The target is a YbgC/FadM family acyl-CoA thioesterase from Alphaproteobacteria, possibly a single domain of it.

Target sequence: MMNNRNDIPLDGWIDAETCAHIYPLKVQYEDTDAGGVVYHANYLSYAERARSAGFTLMDIDQRQRLSDGKAFVVAGVDIQYHKPARLGDVITVVTKTERMTGAQVILNQQVISADDINLATLIVKVVYATLDGRPIRLDMDVKNKILATMPPQNHDIHN

Starting nanobody, numbered sequentially rather than by an antibody scheme: EVQLQESGGGLVQAGGSLRLSCAASGRTFSTGLMGWFRQAPGKEREFVAEIFVNADLTYYADSVKGRFTISRDNAKNTVYLQMNSLKPEDTAVYYCAARRVLSRRSRYWGQGTQVTVSS

Predicted starting complex, target first:
Amino acid sequence: MMNNRNDIPLDGWIDAETCAHIYPLKVQYEDTDAGGVVYHANYLSYAERARSAGFTLMDIDQRQRLSDGKAFVVAGVDIQYHKPARLGDVITVVTKTERMTGAQVILNQQVISADDINLATLIVKVVYATLDGRPIRLDMDVKNKILATMPPQNHDIHN
Amino acid sequence: EVQLQESGGGLVQAGGSLRLSCAASGRTFSTGLMGWFRQAPGKEREFVAEIFVNADLTYYADSVKGRFTISRDNAKNTVYLQMNSLKPEDTAVYYCAARRVLSRRSRYWGQGTQVTVSS
């Protein structure tokens, strides 16, 4: 039985026990190749949408920070493809904070099928930076919001 | 319906170790999250650990992090909780729980197994 999608929040939700961000979405034609299989690059887009939704739930205002000349940028992605998603599938991006340093957030993002099968695994390095690319330290506001909603498992935040 | 059977509880001295098992049976639909909760007398049931059984992604309550390890054996439909460096405050009934990833609030629950840690 399909979960009641009418009750799914636009930005997903933070799971109370695991503190993982849960972001469901449906595979559309635009995501797929000619065979109805999600084109591999679109997993990066799914993961990005989930990260943006998660920041919204953490009350991290990316628009305001961008207007201040600062942004969260992806410095690296390690992605492993396990099984394909197909047109019409309901899939879920599960995001967990692995580590947070003075300037970086390392995220584990899993793309999961409706049958809870792992389809892809991403390790994403996110860096806070000026628009010209200079890394800057995460301010206390960002650190506190991450710790309050999506704390890393090993709360090692020393720099 | 998913049925969950816990085992491995018992009495152990502080500093000791115990391994709990939870075997899942019943309907064949997937339950992508399995884990453990515990309830001490007079307290609310609290989260201990959970694993995404098909993604090898684990989560722990702060109070058990570094001491407890959750793992799985998918061939046996079984999830384990290895509990090391046990403390008297770990004394509780431990419940196995299972759910689908998209299930926001409901879980299948086992009957519980008692863990008692003596000083």

All structures and binding changes described here are computed predictions, not measurements.

The first mutant changes Val101 to Ile in the binder's CDR3, where valine rests against target Asp116 and hydrogen-bonds to it through the backbone. The predicted grip on the target neither tightens nor loosens appreciably. Isoleucine keeps both interactions and also touches target Ile22 and Ile112, so its extra carbon seems to fit without adding much. The starting design remains the incumbent.

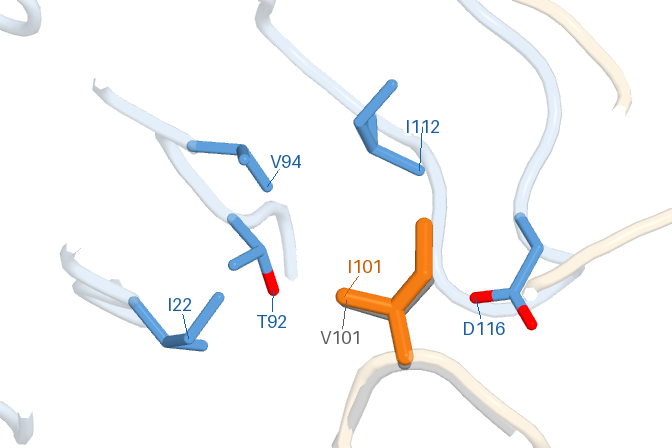
Val101 to Ile near target Ile22, Ile112 and Asp116, with the old side chain gray, the new one orange and target residues blue. In every panel, a dashed line is a polar contact in that particular model; only those that persist from model to model count as bonds in the text.

The next mutant combines Ala55 to Thr in CDR2 with Val101 to Leu. Ala55 lies against target Gln110, and Val101 against Asp116. With these changes, the binder is expected to bind much less tightly. No reliable binding pose emerges, and this mutant alone cannot assign the loss to either change. Neither is kept.

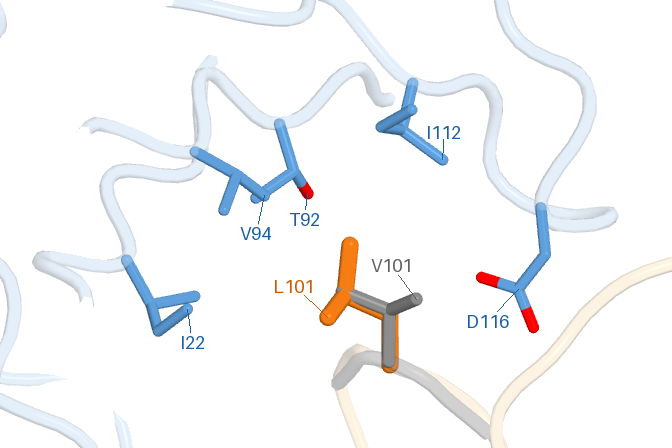
Val101 to Leu, with target Ile22, Thr92, Val94, Ile112 and Asp116.

Val101 to Phe is paired with Ser103 to Asp, both in CDR3. The valine contacts target Asp116, whereas the serine has no consistent partner. The predicted outcome for engagement of the target is a large loss, with no dependable placement of the binder. The aromatic ring may crowd the site, or the added negative charge may be unwelcome near an acidic surface. The incumbent stands.

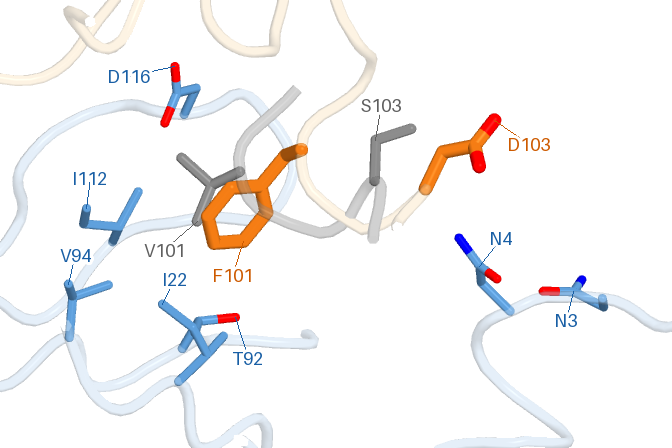
Val101 to Phe and Ser103 to Asp, with target Asn3, Asn4, Ile22, Ile112 and Asp116.

In CDR1, Gly32 to Asn replaces a residue whose backbone hydrogen-bonds to target Asp116. If this change is introduced, binding is predicted to weaken sharply. The complex cannot be modelled with confidence. Glycine may allow a close approach, or a backbone conformation, that a side chain prevents, and it is retained.

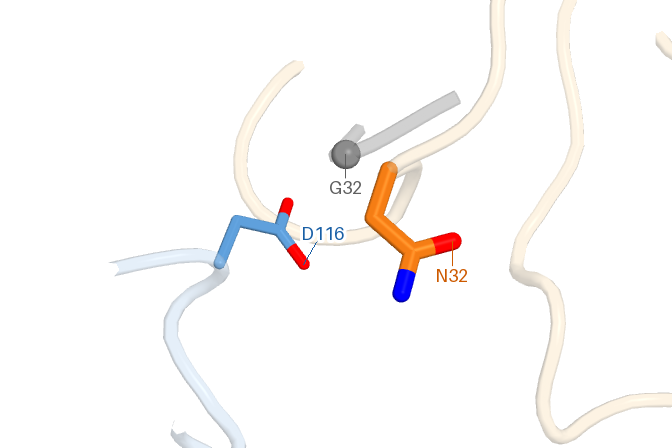
Gly32 to Asn beside target Asp116.

Glu50 to Gln removes a CDR2 charge that sits near the similarly charged target Asp15, from a side chain that also touches Thr18. For this mutant, the predicted affinity holds steady. Glutamine still touches Thr18, and binder Arg99 gains a salt bridge to target Glu17. The apparent repulsion therefore probably costs little, and Glu50 stays.

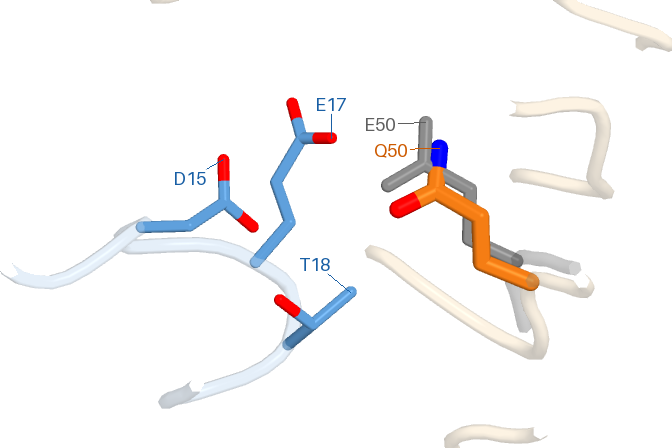
Glu50 to Gln, with target Asp15, Glu17 and Thr18.

Tyr59 to Thr shortens a CDR2 side chain that lies across target Thr18, Ala20 and Lys96. This mutant is a keeper, predicted to bind the target better. Threonine gives up Ala20 but still touches Thr18, and it hydrogen-bonds to the Thr18 backbone and to Lys96. Those bonds may help, although the gain could also come from removing a less well-suited tyrosine. The mutant becomes the incumbent.

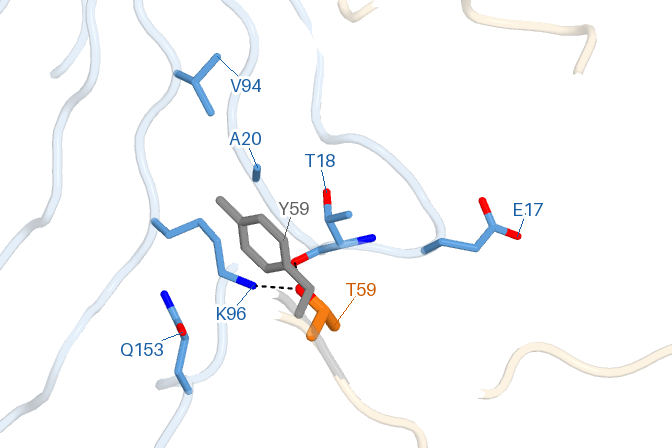
Tyr59 to Thr, with target Thr18, Ala20 and Lys96.

Val101 to Leu is now made alone. In the incumbent, valine nestles against target Ile22, Ile112 and Asp116 and keeps its backbone hydrogen bond to Asp116. The modelled grip loosens greatly, leaving no trustworthy pose. Since isoleucine is tolerated and has the same size as leucine, shape is the likely issue: valine and isoleucine branch at the beta carbon, while leucine branches farther out. This change could by itself account for the loss in the earlier pairing with Thr55. Val101 stays.

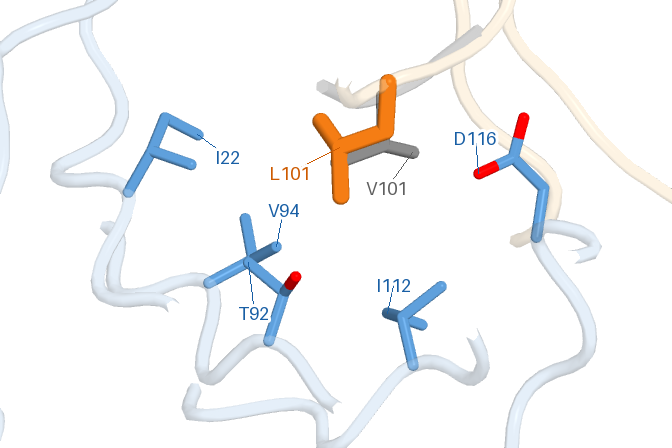
Val101 to Leu among target Ile22, Thr92, Val94, Ile112 and Asp116.

Another mutant joins Leu57 to Met in CDR2 with Arg104 to Tyr in CDR3. Leu57 contacts target Lys96, Asn108 and Gln110, and Arg104 leans on Trp13. With both changes, the binder is expected to bind about as tightly as before. Methionine trades Asn108 for Val94, and tyrosine touches target Met2 instead of Trp13. Both positions may be permissive, or the effects may cancel. Neither change is carried forward.

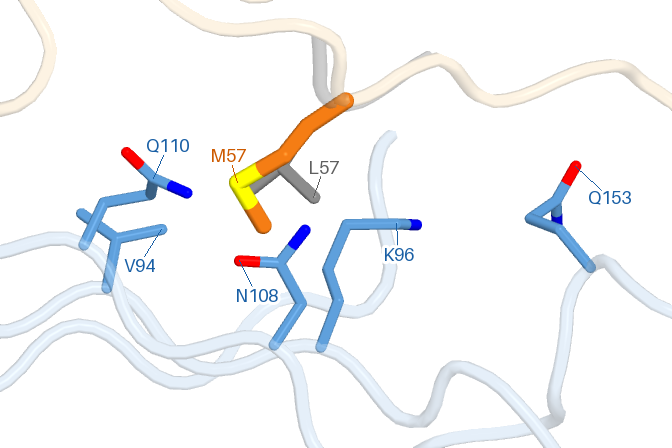
Leu57 to Met, with target Val94, Lys96, Asn108 and Gln110.

Ala55 to Thr is next made alone, enlarging the residue that touches target Gln110. The computed outcome for engagement is an improvement. Threonine keeps Gln110 and also reaches Asn118, plausibly because a small polar side chain fills spare room between these two amides. The result further implicates Leu101 in the earlier double mutant, though the background now differs at position 59. The new incumbent carries Thr55 and Thr59.

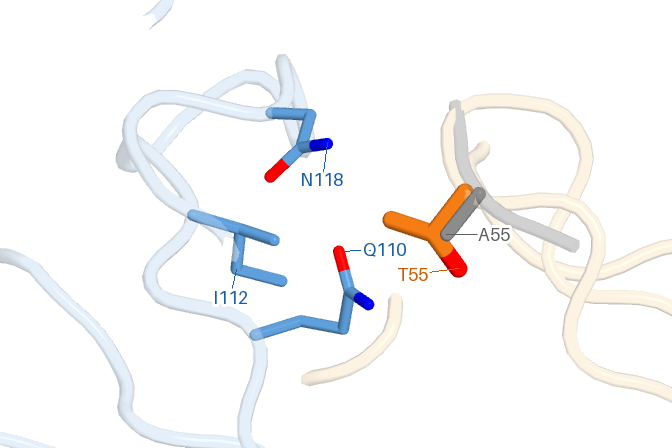
Ala55 to Thr, with target Gln110, Ile112 and Asn118.

Gly32 to Phe puts an aromatic ring on the residue whose backbone bonds to target Asp116. If it is introduced, binding is predicted to become much weaker, and no convincing pose is found. Polar asparagine and hydrophobic phenylalanine fare alike here, which suggests a constraint on space or backbone geometry rather than polarity. Gly32 is kept.

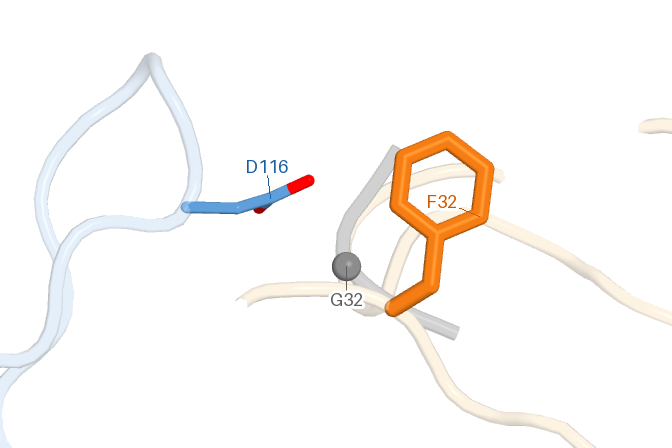
Gly32 to Phe beside target Asp116.

Thr59 to Phe replaces the binder side chain that touches target Thr18 and hydrogen-bonds to its backbone and to Lys96. For this mutant, the predicted affinity is essentially unchanged. The ring covers Thr18, Ala20 and Lys96 much as tyrosine does, while binder Phe52 loses contact with Thr18. Packing can apparently substitute for the hydrogen bonds, but the contacts do not explain why phenylalanine matches threonine when tyrosine falls short. Thr59 remains.

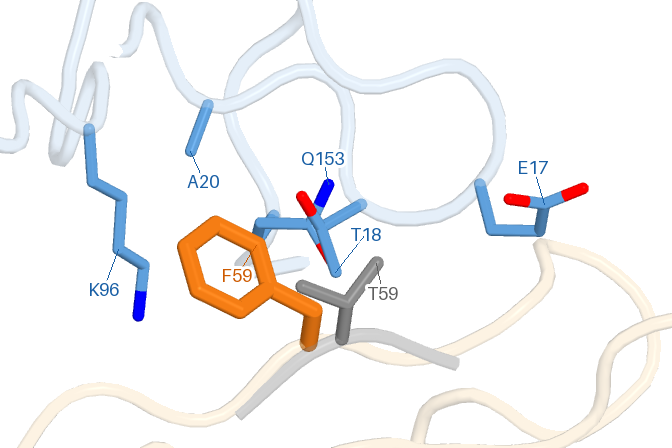
Thr59 to Phe, with target Thr18, Ala20 and Lys96.

Asn54 to Lys alters a CDR2 residue that hydrogen-bonds to the backbone of target Asp116. This mutant is dropped, as it is predicted to bind far worse. Its pose is too uncertain to show new contacts. Although a positive charge might seem to suit an acidic loop, the long lysine probably cannot reproduce the short amide's fit against the backbone.

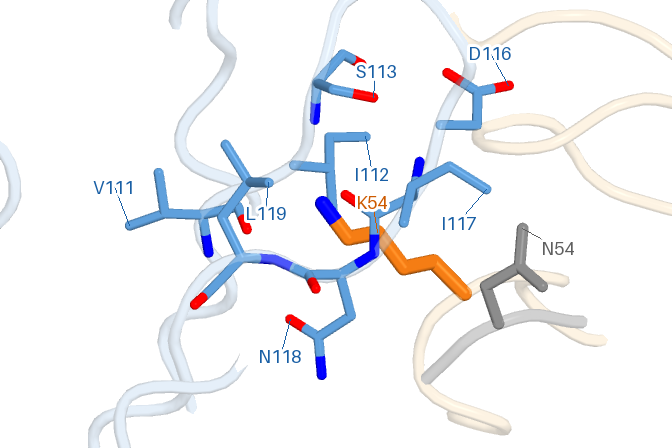
Asn54 to Lys, laid onto the incumbent's pose, with target Ile112, Asp116, Ile117 and Asn118.

Arg100 to Asn changes a CDR3 residue that forms a salt bridge with target Asp115 and a hydrogen bond to the Ala114 backbone. The predicted grip loosens drastically, and the binder has no well-defined position. Asparagine lacks both the charge and the reach of arginine, which likely anchor CDR3 on this acidic loop. The incumbent is unchanged.

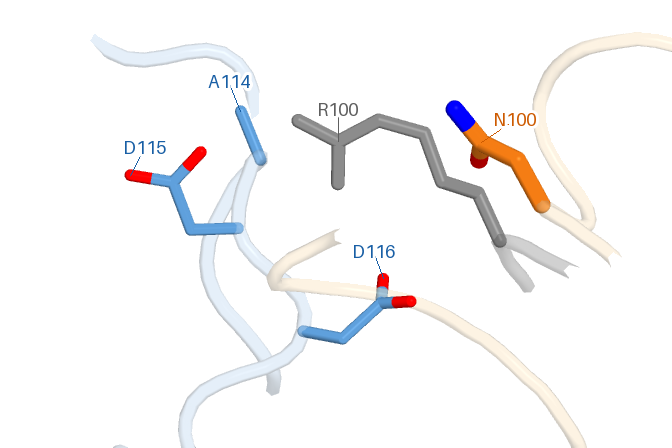
Arg100 to Asn, laid onto the incumbent's pose, with target Ala114, Asp115 and Asp116.

Arg104 to Pro is combined with Arg107 to Phe in CDR3. Arg104 touches target Trp13 and hydrogen-bonds to the Asp7 backbone, while Arg107 pairs with Glu17. With these changes, the binder is expected to bind far less tightly, and no credible pose results. The earlier Tyr104 mutant suggests that arginine is dispensable at 104, so proline's backbone restriction or the lost Arg107 salt bridge may be responsible. The two cannot be separated, and both arginines stay.

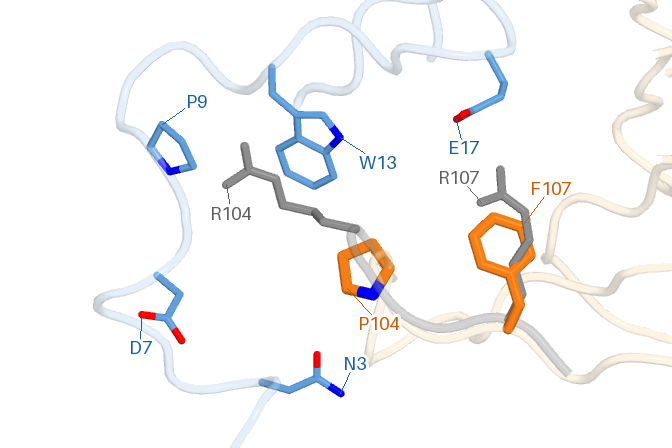
Arg104 to Pro and Arg107 to Phe, laid onto the incumbent's pose, with target Asp7, Trp13 and Glu17.

Leu33 to Ile in CDR1 accompanies Arg99 to Trp in CDR3. Leu33 only grazes target Thr18, and Arg99 forms a salt bridge with Asp15. The predicted outcome for engagement is an improvement. Ile33 makes no lasting contact, Trp99 lies against Thr18, and the binder shifts on the target. In the framework, Arg45 gains a salt bridge to target Glu17, and Phe47 moves from Glu17 to Thr18 and Gln153. Binder Glu50 leaves Asp15 and Thr18. The rearranged interface may explain the gain, but neither change can be credited alone. Both are kept.

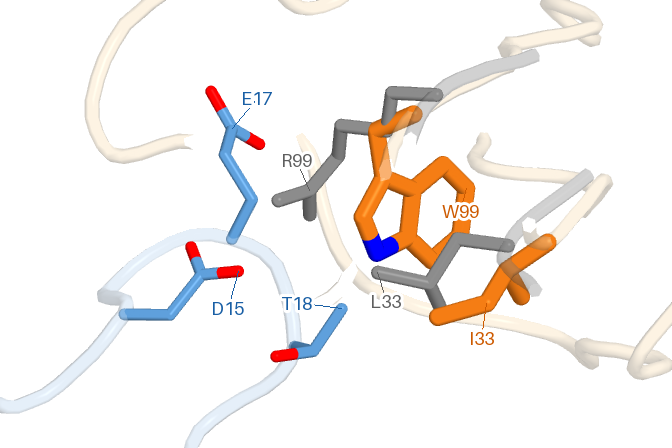
Arg99 to Trp and Leu33 to Ile, with target Asp15, Glu17 and Thr18.

This incumbent is the best design overall, carrying Ile33, Thr55, Thr59 and Trp99. Its interface is modelled confidently, and it is predicted to bind far better than the starting nanobody.

Final sequence: EVQLQESGGGLVQAGGSLRLSCAASGRTFSTGIMGWFRQAPGKEREFVAEIFVNTDLTTYADSVKGRFTISRDNAKNTVYLQMNSLKPEDTAVYYCAAWRVLSRRSRYWGQGTQVTVSS

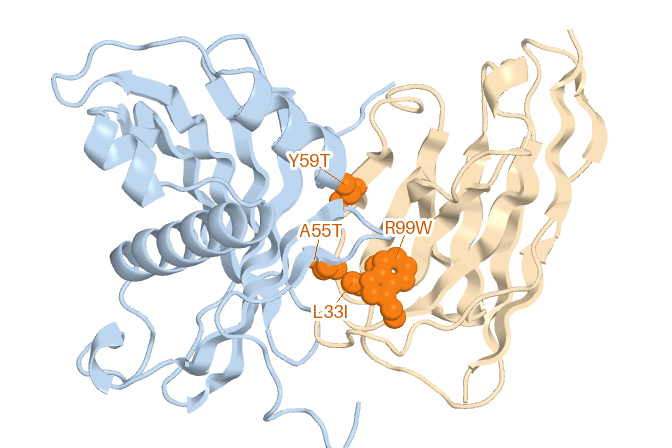
The final complex, with the target pale blue, the binder pale orange and side chains that differ from the start as orange spheres.

The predictions favor a binder that holds the target's Ala114–Asp116 loop closely. That means glycine at binder position 32, a long cationic arginine at 100, which pairs with Asp116 in the final pose, and a beta-branched valine or isoleucine at 101 against target Ile112 and Asp116. Binder Phe52 and Leu102 add hydrophobic contact with target Ile112 and with Pro24 and Thr92, respectively.

Around target Asp15, Glu17 and Thr18, the favored design supplies positive charge from Arg45 and Arg107 and aromatic surface from Phe37, Phe47, Trp99 and Trp109. Target Lys96 meets binder Glu50 and position 59, where threonine or phenylalanine serves. Asn54 and Thr55 are favored on the evidence of the earlier pose, though neither is among the final contacts.

The predictions disfavor Asn or Phe at 32, Lys at 54, Asn at 100 and Leu at 101, along with the pairs Phe101 with Asp103 and Pro104 with Phe107.